User: This site on flavanone 3-dioxygenase 1 from seed plants is mostly loops, mixing hydrophobic side chains with acidic ones and exposed backbone. How can a 63-residue minibinder cover the greasy parts while satisfying the polar ones?

Target: MAPVATTFLPTASNEATLRPSFVRDEDERPRVAYNQFSDAVPVISLQGIDEAARAEIRARVAGACEEWGIFQVVDHGVDAGLVADMARLARDFFALPPEDKLRFDMSGGKKGGFIVSSHLQGEAVKDWREIVTYFSYPVKSRDYSRWPDKPAGWRAVVEQYSERLMGLACKLLGVLSEAMGLDTNALADACVDMDQKVVVNFYPKCPQPDLTLGLKRHTDPGTITLLLQDLVGGLQATRDAGKTWITVQPIPGSFVVNLGDHAHYLSNGRFKNADHQAVVNSDCCRLSIATFQNPAPDAMVYPLAVRDGEEPILEEPITFAEMYRRKMARDLELAKLKKKAKEQRQLQQAALPPPPPTQVAAELAAQKPKSLDEILA

Starting binder: MTSEELVEIARKEGGITDEREILIFRHMFSGKMSKKYRRKLYEFLKDKMSEKLKKLVLEQLNK

Modelled complex:
């Protein structure tokens, strides 16, 4: 059993102020409240997707992916009872005593399990969340010893939920493939033996929500993500590299759908890899369950359609593993530069005479996070 | 010749045995790739191709 007394769990904290490890730099702090909802993200009913409404739904899904890379789906065919059970059992897991959650600690390179803030090694700031992760596909790669065995019935619900979301993801990839003028299975086939990772995010009440993030700004590396969220709010998206943020309006029973970097590359940039974050609040906790559909690590990444007069977003195919490695290496390098800039600013504040006020800010601004396209070009 | 016929030649006689590379080869002839990009994908795969397959592919790319 992991030593409970030495592990900080946000769910167990009564501290009135954030620990320094959770305090974000001023330019990364949230600027839009968790409950300042926007309806700008499209909401698409999937009723009739296998019948007469398919062409209309295809056009709406493709349009949302071209403009935002993120939308919400309703009438999606996933059983409401299953969704409710998944959410309830997920909440029950995070309500377990710390020692029961820590039995599934995923530190030390374990695949799946429980962890506080799943950050890159070397990053200066942690996310304000607890997570549990399991790998559900391919089935032959499942390791049930890494799947939580509490609360009772959790594993069976997780298996059913994972199966239904695999089906929904492939259905959405099917209409997107058709929108690209390809065979219905083109995007799913590009994933080879598609990987599915489920990440259950629990965001506790935060004593100083304006100083931190529940999940830092990012794009997903994979193909397509299906997000179940509660009605609290906190998922935010940007279309202008973080200049403006909107908080996605929660819809009961819906899934938020966003595309990742893989789909962005496969579509030659036509479909956006939505840039997003999660904010927290001092009013209540929030639960979200992200199901990531990723290609196999050895799947080749390249545009599947390149029109005459267009430039390919990648000159030659690379593996998904290599694409992911490049993304993580760039994120780590940016984190190191931000850490250095912060340390230099602190030293300059202690020194006399004062340093030129814009030098560090100018260097940091010049090092804005690049899109995956810019990193991999 | 159909794209499926060309893929079967690549698989049986052409030297491309990796299914990931067969999928790339299939997409070269999907009708959704520019002529310029098809040539770049050819350059990526050519060292895996038999001389017979190279000639057949180049004939298709030069159309």
């Amino acid at each position: 059993m992991a030593p409970v007394a030495t592990t900080f769990l946000p769910t167990a904290s009564n501290e009135a102020t954030l620990r320094p490890s959770f305090v974000r730099d001023e330019d990364e702090r949230p600027r839009v409240a968790y409950n300042q909802f926007s309806d700008a993200v499209p909401v698409i009913s999937l009723q009739g997707i296998d019948e007469a409404a398919r062409a209309e739904i295809r056009a709406r899904v493709a349009g949302a992916c071209e403009e935002w890379g993120i939308f919400q789906v309703v009438d999606h065919g996933v059983d409401a009872g299953l969704v409710a059970d998944m959410a309830r059992l997920a909440r029950d897991f995070f309500a377990l005593p710390p020692e029961d959650k820590l039995r599934f600690d995923m530190s030390g390179g374990k695949k799946g399990g429980f962890i506080v803030s799943s950050h890159l090694q070397g990053e200066a700031v942690k996310d304000w969340r607890e997570i549990v992760t399991y790998f559900s596909y391919p089935v032959k790669s499942r390791d049930y010893s890494r799947w939580p065995d509490k609360p009772a019935g959790w594993r069976a619900v997780v298996e059913q939920y994972s199966e239904r979301l695999m089906g929904l993801a492939c259905k959405l990839l099917g209409v997107l493939s058709e929108a690209m003028g390809l065979d219905t299975n083109a995007l799913a086939d590009a994933c080879v033996d598609m990987d599915q990772k489920v990440v259950v995010n629990f965001y506790p009440k935060c004593p100083q929500p304006d100083l931190t993030l529940g999940l830092k700004r990012h794009t997903d590396p994979g193909t397509i993500t299906l997000l179940l969220q509660d009605l609290v709010g906190g998922l935010q998206a940007t279309r202008d590299a973080g200049k403006t943020w909107i908080t996605v309006q929660p819809i009961p029973g819906s899934f938020v759908v966003n595309l990742g970097d893989h789909a962005h590359y496969l579509s030659n940039g036509r479909f956006k890899n939505a840039d997003h974050q999660a904010v927290v609040n001092s009013d209540c906790c929030r639960l979200s369950i992200a199901t990531f559909q990723n290609p196999a690590p050895d799947a080749m990444v390249y545009p599947l359609a390149v029109r005459d007069g267009e430039e390919p977003i990648l000159e030659e195919p690379i593996t998904f593993a290599e694409m992911y490695r490049r993304k993580m290496a760039r994120d780590l390098e940016l984190a190191k530069l931000k850490k250095k800039a912060k340390e230099q600013r602190q030293l300059q504040q202690a020194a006399l005479p004062p340093p030129p006020p814009t030098q560090v800010a100018a260097e940091l601004a010049a090092q804005k996070p690049k899109s995956l396209d810019e990193i991999l070009a | 010749m159909t794209s499926e016929e060309l893929v079967e030649i690549a698989r049986k006689e052409g030297g491309i045995t990796d299914e990931r590379e067969i999928l790339i080869f299939r997409h070269m002839f999907s009708g959704k790739m520019s002529k310029k990009y098809r040539r770049k994908l050819y350059e990526f795969l050519k060292d895996k191709m038999s001389e017979k397959l190279k000639k057949l592919v180049l004939e298709q790319l030069n159309k």

Model: The starting design uses its second and third helices and the loop between them. Every structure and outcome here is a computed prediction, untested by experiment.

User: If the binder acquires K35->L, which way does binding move?

Model: K35, on helix 3, only grazes target D308. Predicted binding moves downward, so the starting design remains the current lead. Leucine grazes the same residue, and the contacts do not explain the loss.

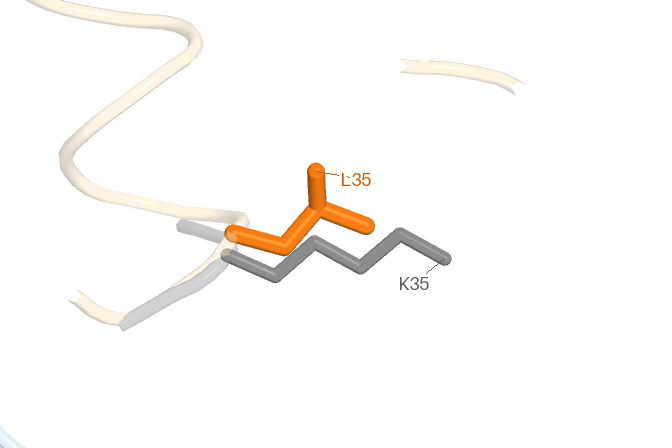
K35->L, with the old side chain gray and the new orange; target residues, blue in close-ups, are too distant to appear here. The close-ups each come from a single predicted structure, whose polar contacts are dashed; the description keeps to bonds found in a majority of the models.

User: Should I24->D/S34->P/K36->G/L41->H bind worse than the current lead?

Model: I24, on helix 2, rests against target M300, Y302 and P317. Loop residue S34 pairs its backbone with target V306 and touches D308. On helix 3, K36 forms a salt bridge with target E311, and L41 meets P317. Yes, this mutant should bind far worse. It docks differently, near target D39, L231 and Q249. Charge in a hydrophobic patch and proline's missing amide hydrogen are plausible causes, though neither is isolated.

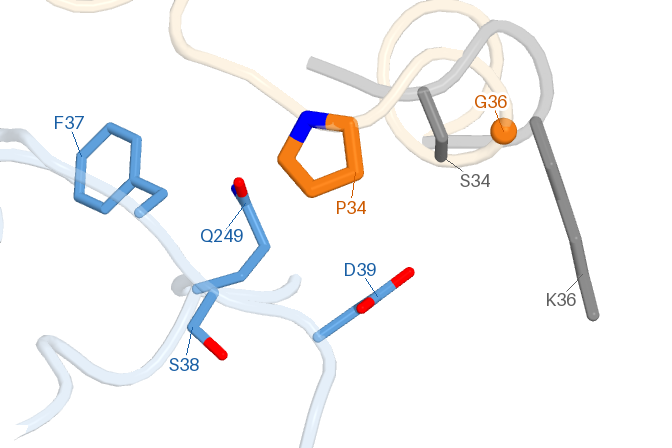
S34->P/K36->G near target F37, S38, D39 and Q249, with the old binder overlaid on the mutant's pose.

User: Is M33->N worse at binding?

Model: M33, in the binder's loop, lies against target Y302 and L304. No, it is predicted to be about equivalent, and is not kept. Asparagine trades that packing for a hydrogen bond to the target's V306 backbone. Binder Y37 switches backbone partners and K40 loses a salt bridge, so gains and losses may cancel.

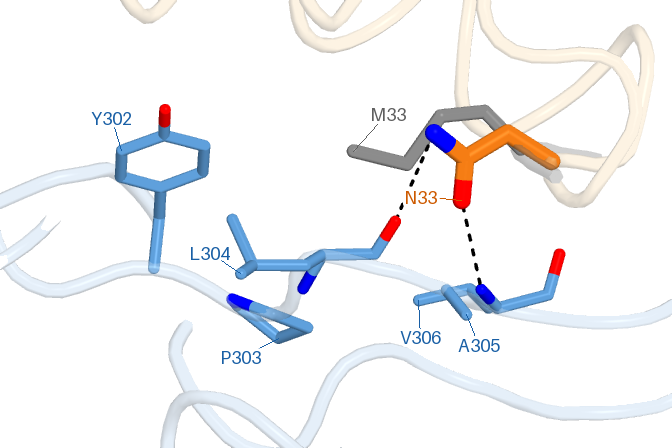
M33->N beside target Y302, L304 and V306.

User: I only have budget for improvements. Does H27->E qualify?

Model: H27, on helix 2, sits against target Y302 and L304. The edit doesn't qualify: predicted binding falls sharply, with no reliable placement of the binder. A carboxylate probably pays heavily for shedding water beside these hydrophobic side chains.

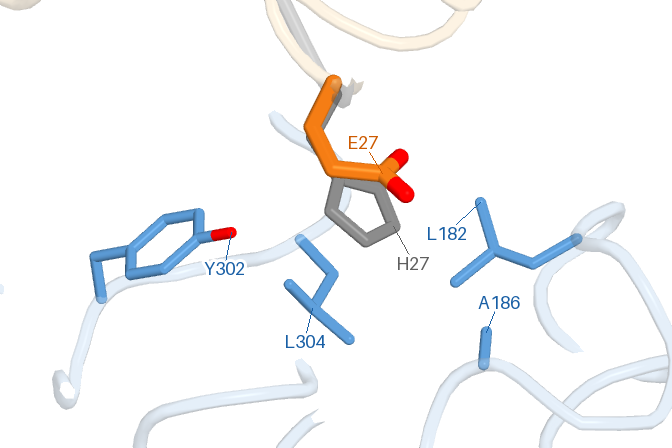
H27->E with target L182, A186, Y302 and L304.

User: Is H27->N/K32->Q/M33->N/K40->R beneficial, detrimental or neutral?

Model: H27 and M33 both touch target Y302 and L304. Loop residue K32 contacts target G181, L182 and A305 and pairs backbones with V306, while K40, on helix 3, makes a salt bridge to target E315. The prediction is beneficial, and this becomes the current lead.

N27, N33 and R40 now hydrogen-bond to the target backbone at L304, V306 and E315, respectively. Q32 keeps lysine's packing partners but loses its backbone bond. Satisfying exposed backbone may explain the gain, although this mutant alone cannot credit any single edit.

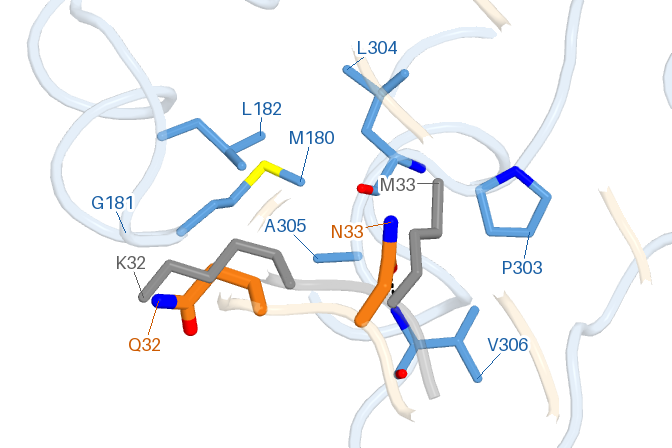
K32->Q/M33->N beside target G181, L182, A305 and V306.

User: Suppose this new lead takes R20->E. Where does binding go?

Model: R20, on helix 2, engages target D298 through a salt bridge and a hydrogen bond to its backbone. Binding is expected to drop, so arginine stays. Glutamate still touches D298 but loses both interactions, and the like charges probably repel.

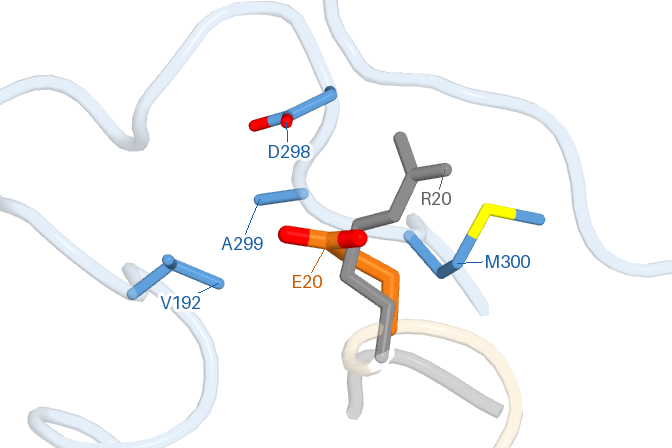
R20->E near target D298, A299 and M300.

User: Should I expect weaker binding from I24->L/N33->D/K36->A/F44->Q?

Model: I24 covers target M300, Y302 and P317, N33 bonds to the V306 backbone, and K36 pairs with E311. F44, on helix 3, leans on target E316 and P317. Yes, predicted binding is far weaker, and no convincing complex emerges. Losing an aromatic ring and becoming more negative beside an acidic surface could both contribute.

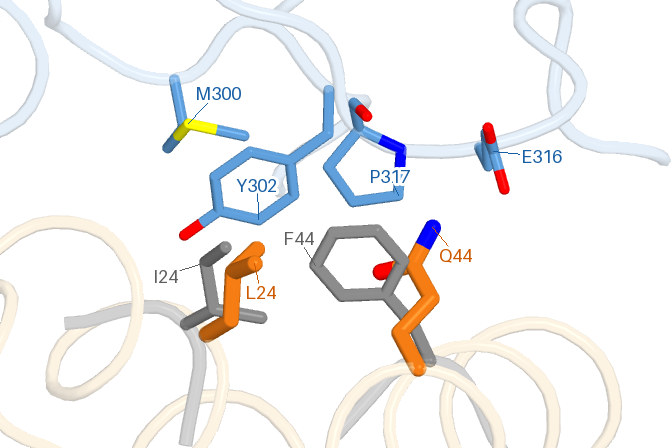
I24->L/F44->Q overlaid on the lead's pose, with target M300, Y302, E316 and P317.

User: Is R20->E/N33->I/Y37->W/L41->E worse than the current lead?

Model: R20 holds target D298, and N33 bonds to V306. Y37, on helix 3, nestles among target P303, V306 and P312 and bonds to the P303 backbone, while L41 now only brushes Y302 and P317. Yes, it is computed to be much worse, with no dependable pose. R20->E is already unfavorable alone, and disturbing the other backbone bonds may add to the damage.

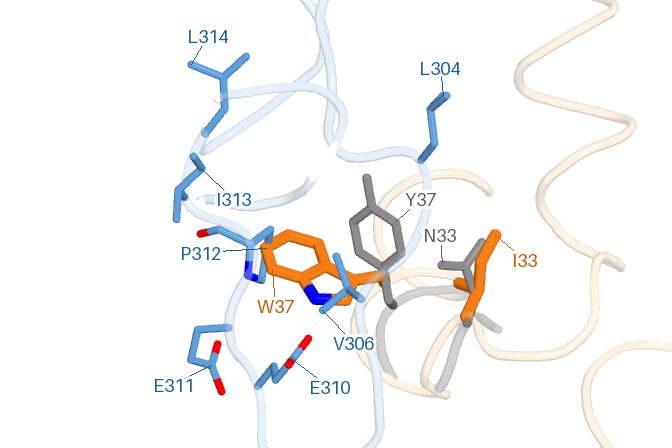
Y37->W/N33->I overlaid on the lead's pose, with target L304, V306, E311 and P312.

User: Does the reversal Q32->K qualify as an improvement?

Model: Q32 lies against target G181, L182 and A305. The reversal doesn't qualify; modelled binding goes down. Lysine loses the A305 contact here, and its charge may suit this uncharged patch poorly. That suggests glutamine contributes to the earlier combined gain.

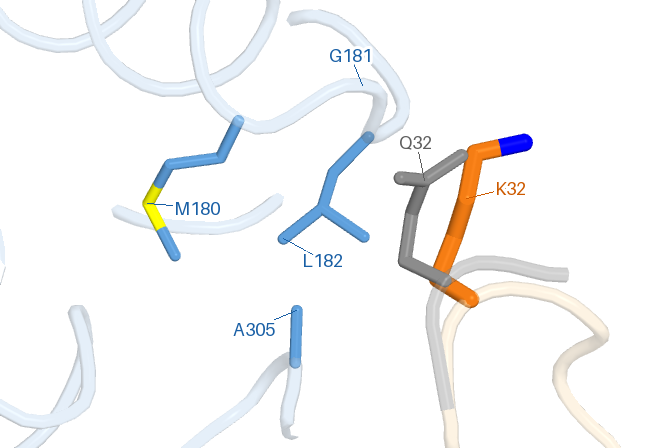
Q32->K beside target M180, G181, L182 and A305.

User: Which label fits Q32->I: beneficial, detrimental or neutral?

Model: Starting from the same glutamine contacts, the predicted label is neutral, so Q32 stays. Isoleucine keeps target G181, L182 and A305 and also reaches R307. This position apparently needs packing more than it needs an amide.

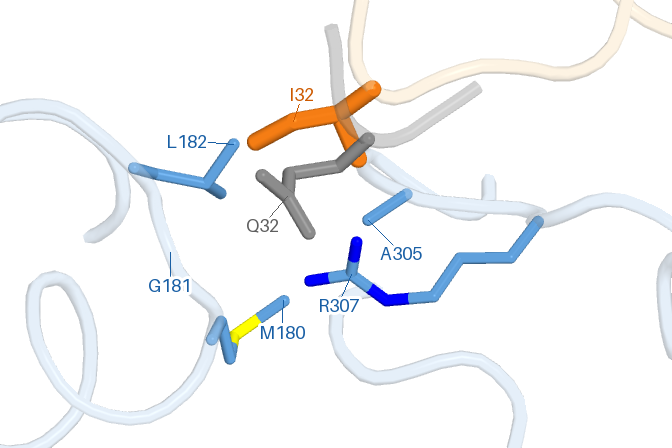
Q32->I beside target G181, L182, A305 and R307.

User: Which direction would N33->A/S34->D/K36->A/Y37->Q push binding?

Model: N33 and S34 bond to the target's V306 backbone, K36 pairs with E311, and Y37 contacts P303, V306 and P312. The prediction points steeply downward, leaving the binder's placement uncertain. Stripping these side chains while adding an acid near target D308 probably undermines the grip, but the edits' shares cannot be separated.

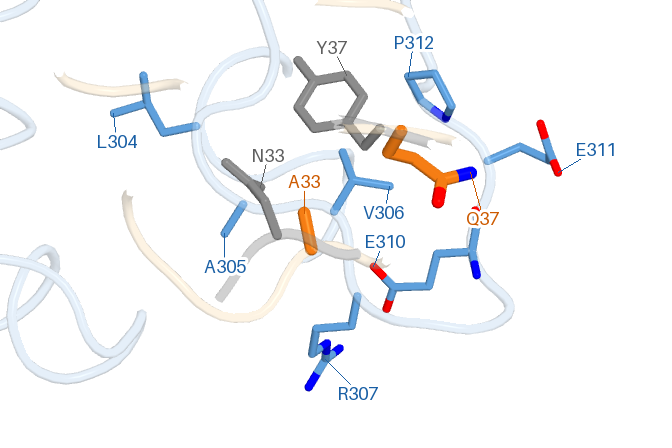
Y37->Q/N33->A overlaid on the lead's pose, with target L304, V306 and P312.

User: In deciding what to keep, should I expect R40->Y to bind worse?

Model: R40 lies along target P312 and E315 and bonds to the latter's backbone. Yes, it is predicted to bind far worse, without a trustworthy pose. Lysine and arginine both fit here, suggesting that this acidic stretch prefers a flexible, positive side chain to a rigid ring.

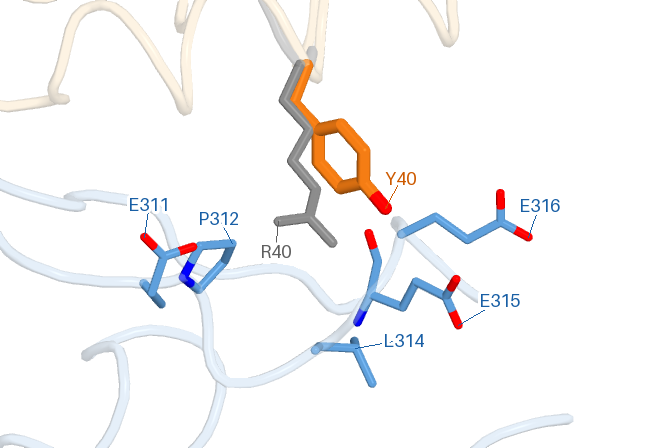
R40->Y overlaid on the lead's pose, with target E311, P312, E315 and E316.

User: Is the N27->F mutant a poorer binder?

Model: N27 touches target Y302 and L304 and bonds to the L304 backbone. Yes, the mutant is modelled as poorer. Phenylalanine keeps both neighbors and adds target A186, while binder R20 reaches M300. The hydrogen bond disappears, however, and the extra packing apparently cannot compensate.

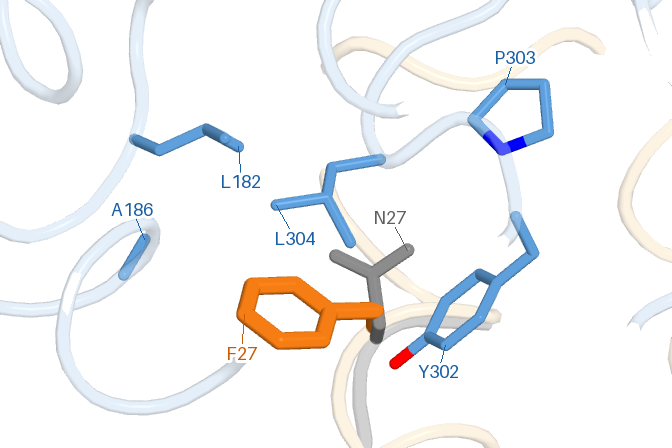
N27->F among target L182, A186, Y302 and L304.

User: Does E21->F earn a place in my budget?

Model: E21, on helix 2, has no lasting contact with the target. The edit qualifies: predicted binding rises, making this the current lead. F21 settles against target M300, which binder R20 now touches too. The ring probably extends the hydrophobic interface, and removing a negative charge may also help.

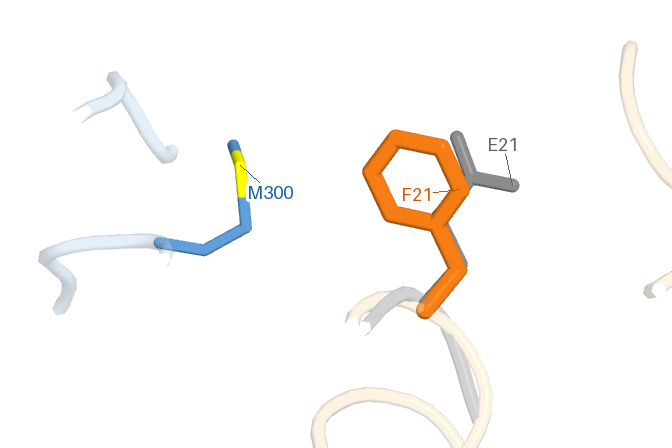
E21->F beside target M300.

User: Which design is best overall, and what does this target want?

Model: The best carries E21->F/H27->N/K32->Q/M33->N/K40->R. It is predicted to bind far better than the start, with a confidently modelled interface.

Final binder: MTSEELVEIARKEGGITDERFILIFRNMFSGQNSKKYRRRLYEFLKDKMSEKLKKLVLEQLNK

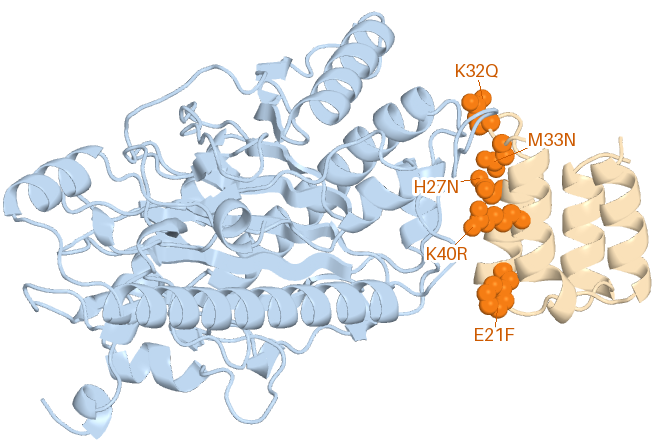
The final complex, with the target pale blue, the binder pale orange and side chains that differ from the start as orange spheres.

The predictions favor hydrophobic cover for target M300, Y302 and P317, supplied by binder F21, I24 and F44, and an uncharged residue such as glutamine or isoleucine at binder position 32. They also favor hydrogen bonds to exposed target backbone, made by N27, N33, S34 and Y37, and positive side chains at 20, 36 and 40, facing target D298, E311 and E315. Support for I24, S34, K36, Y37 and F44 is less direct, because they change only in groups.

They disfavor acids at binder positions 20 and 27, aromatic rings replacing the hydrogen-bonding side chains at 27 and 40, lysine at 32 and, for unclear reasons, leucine at 35.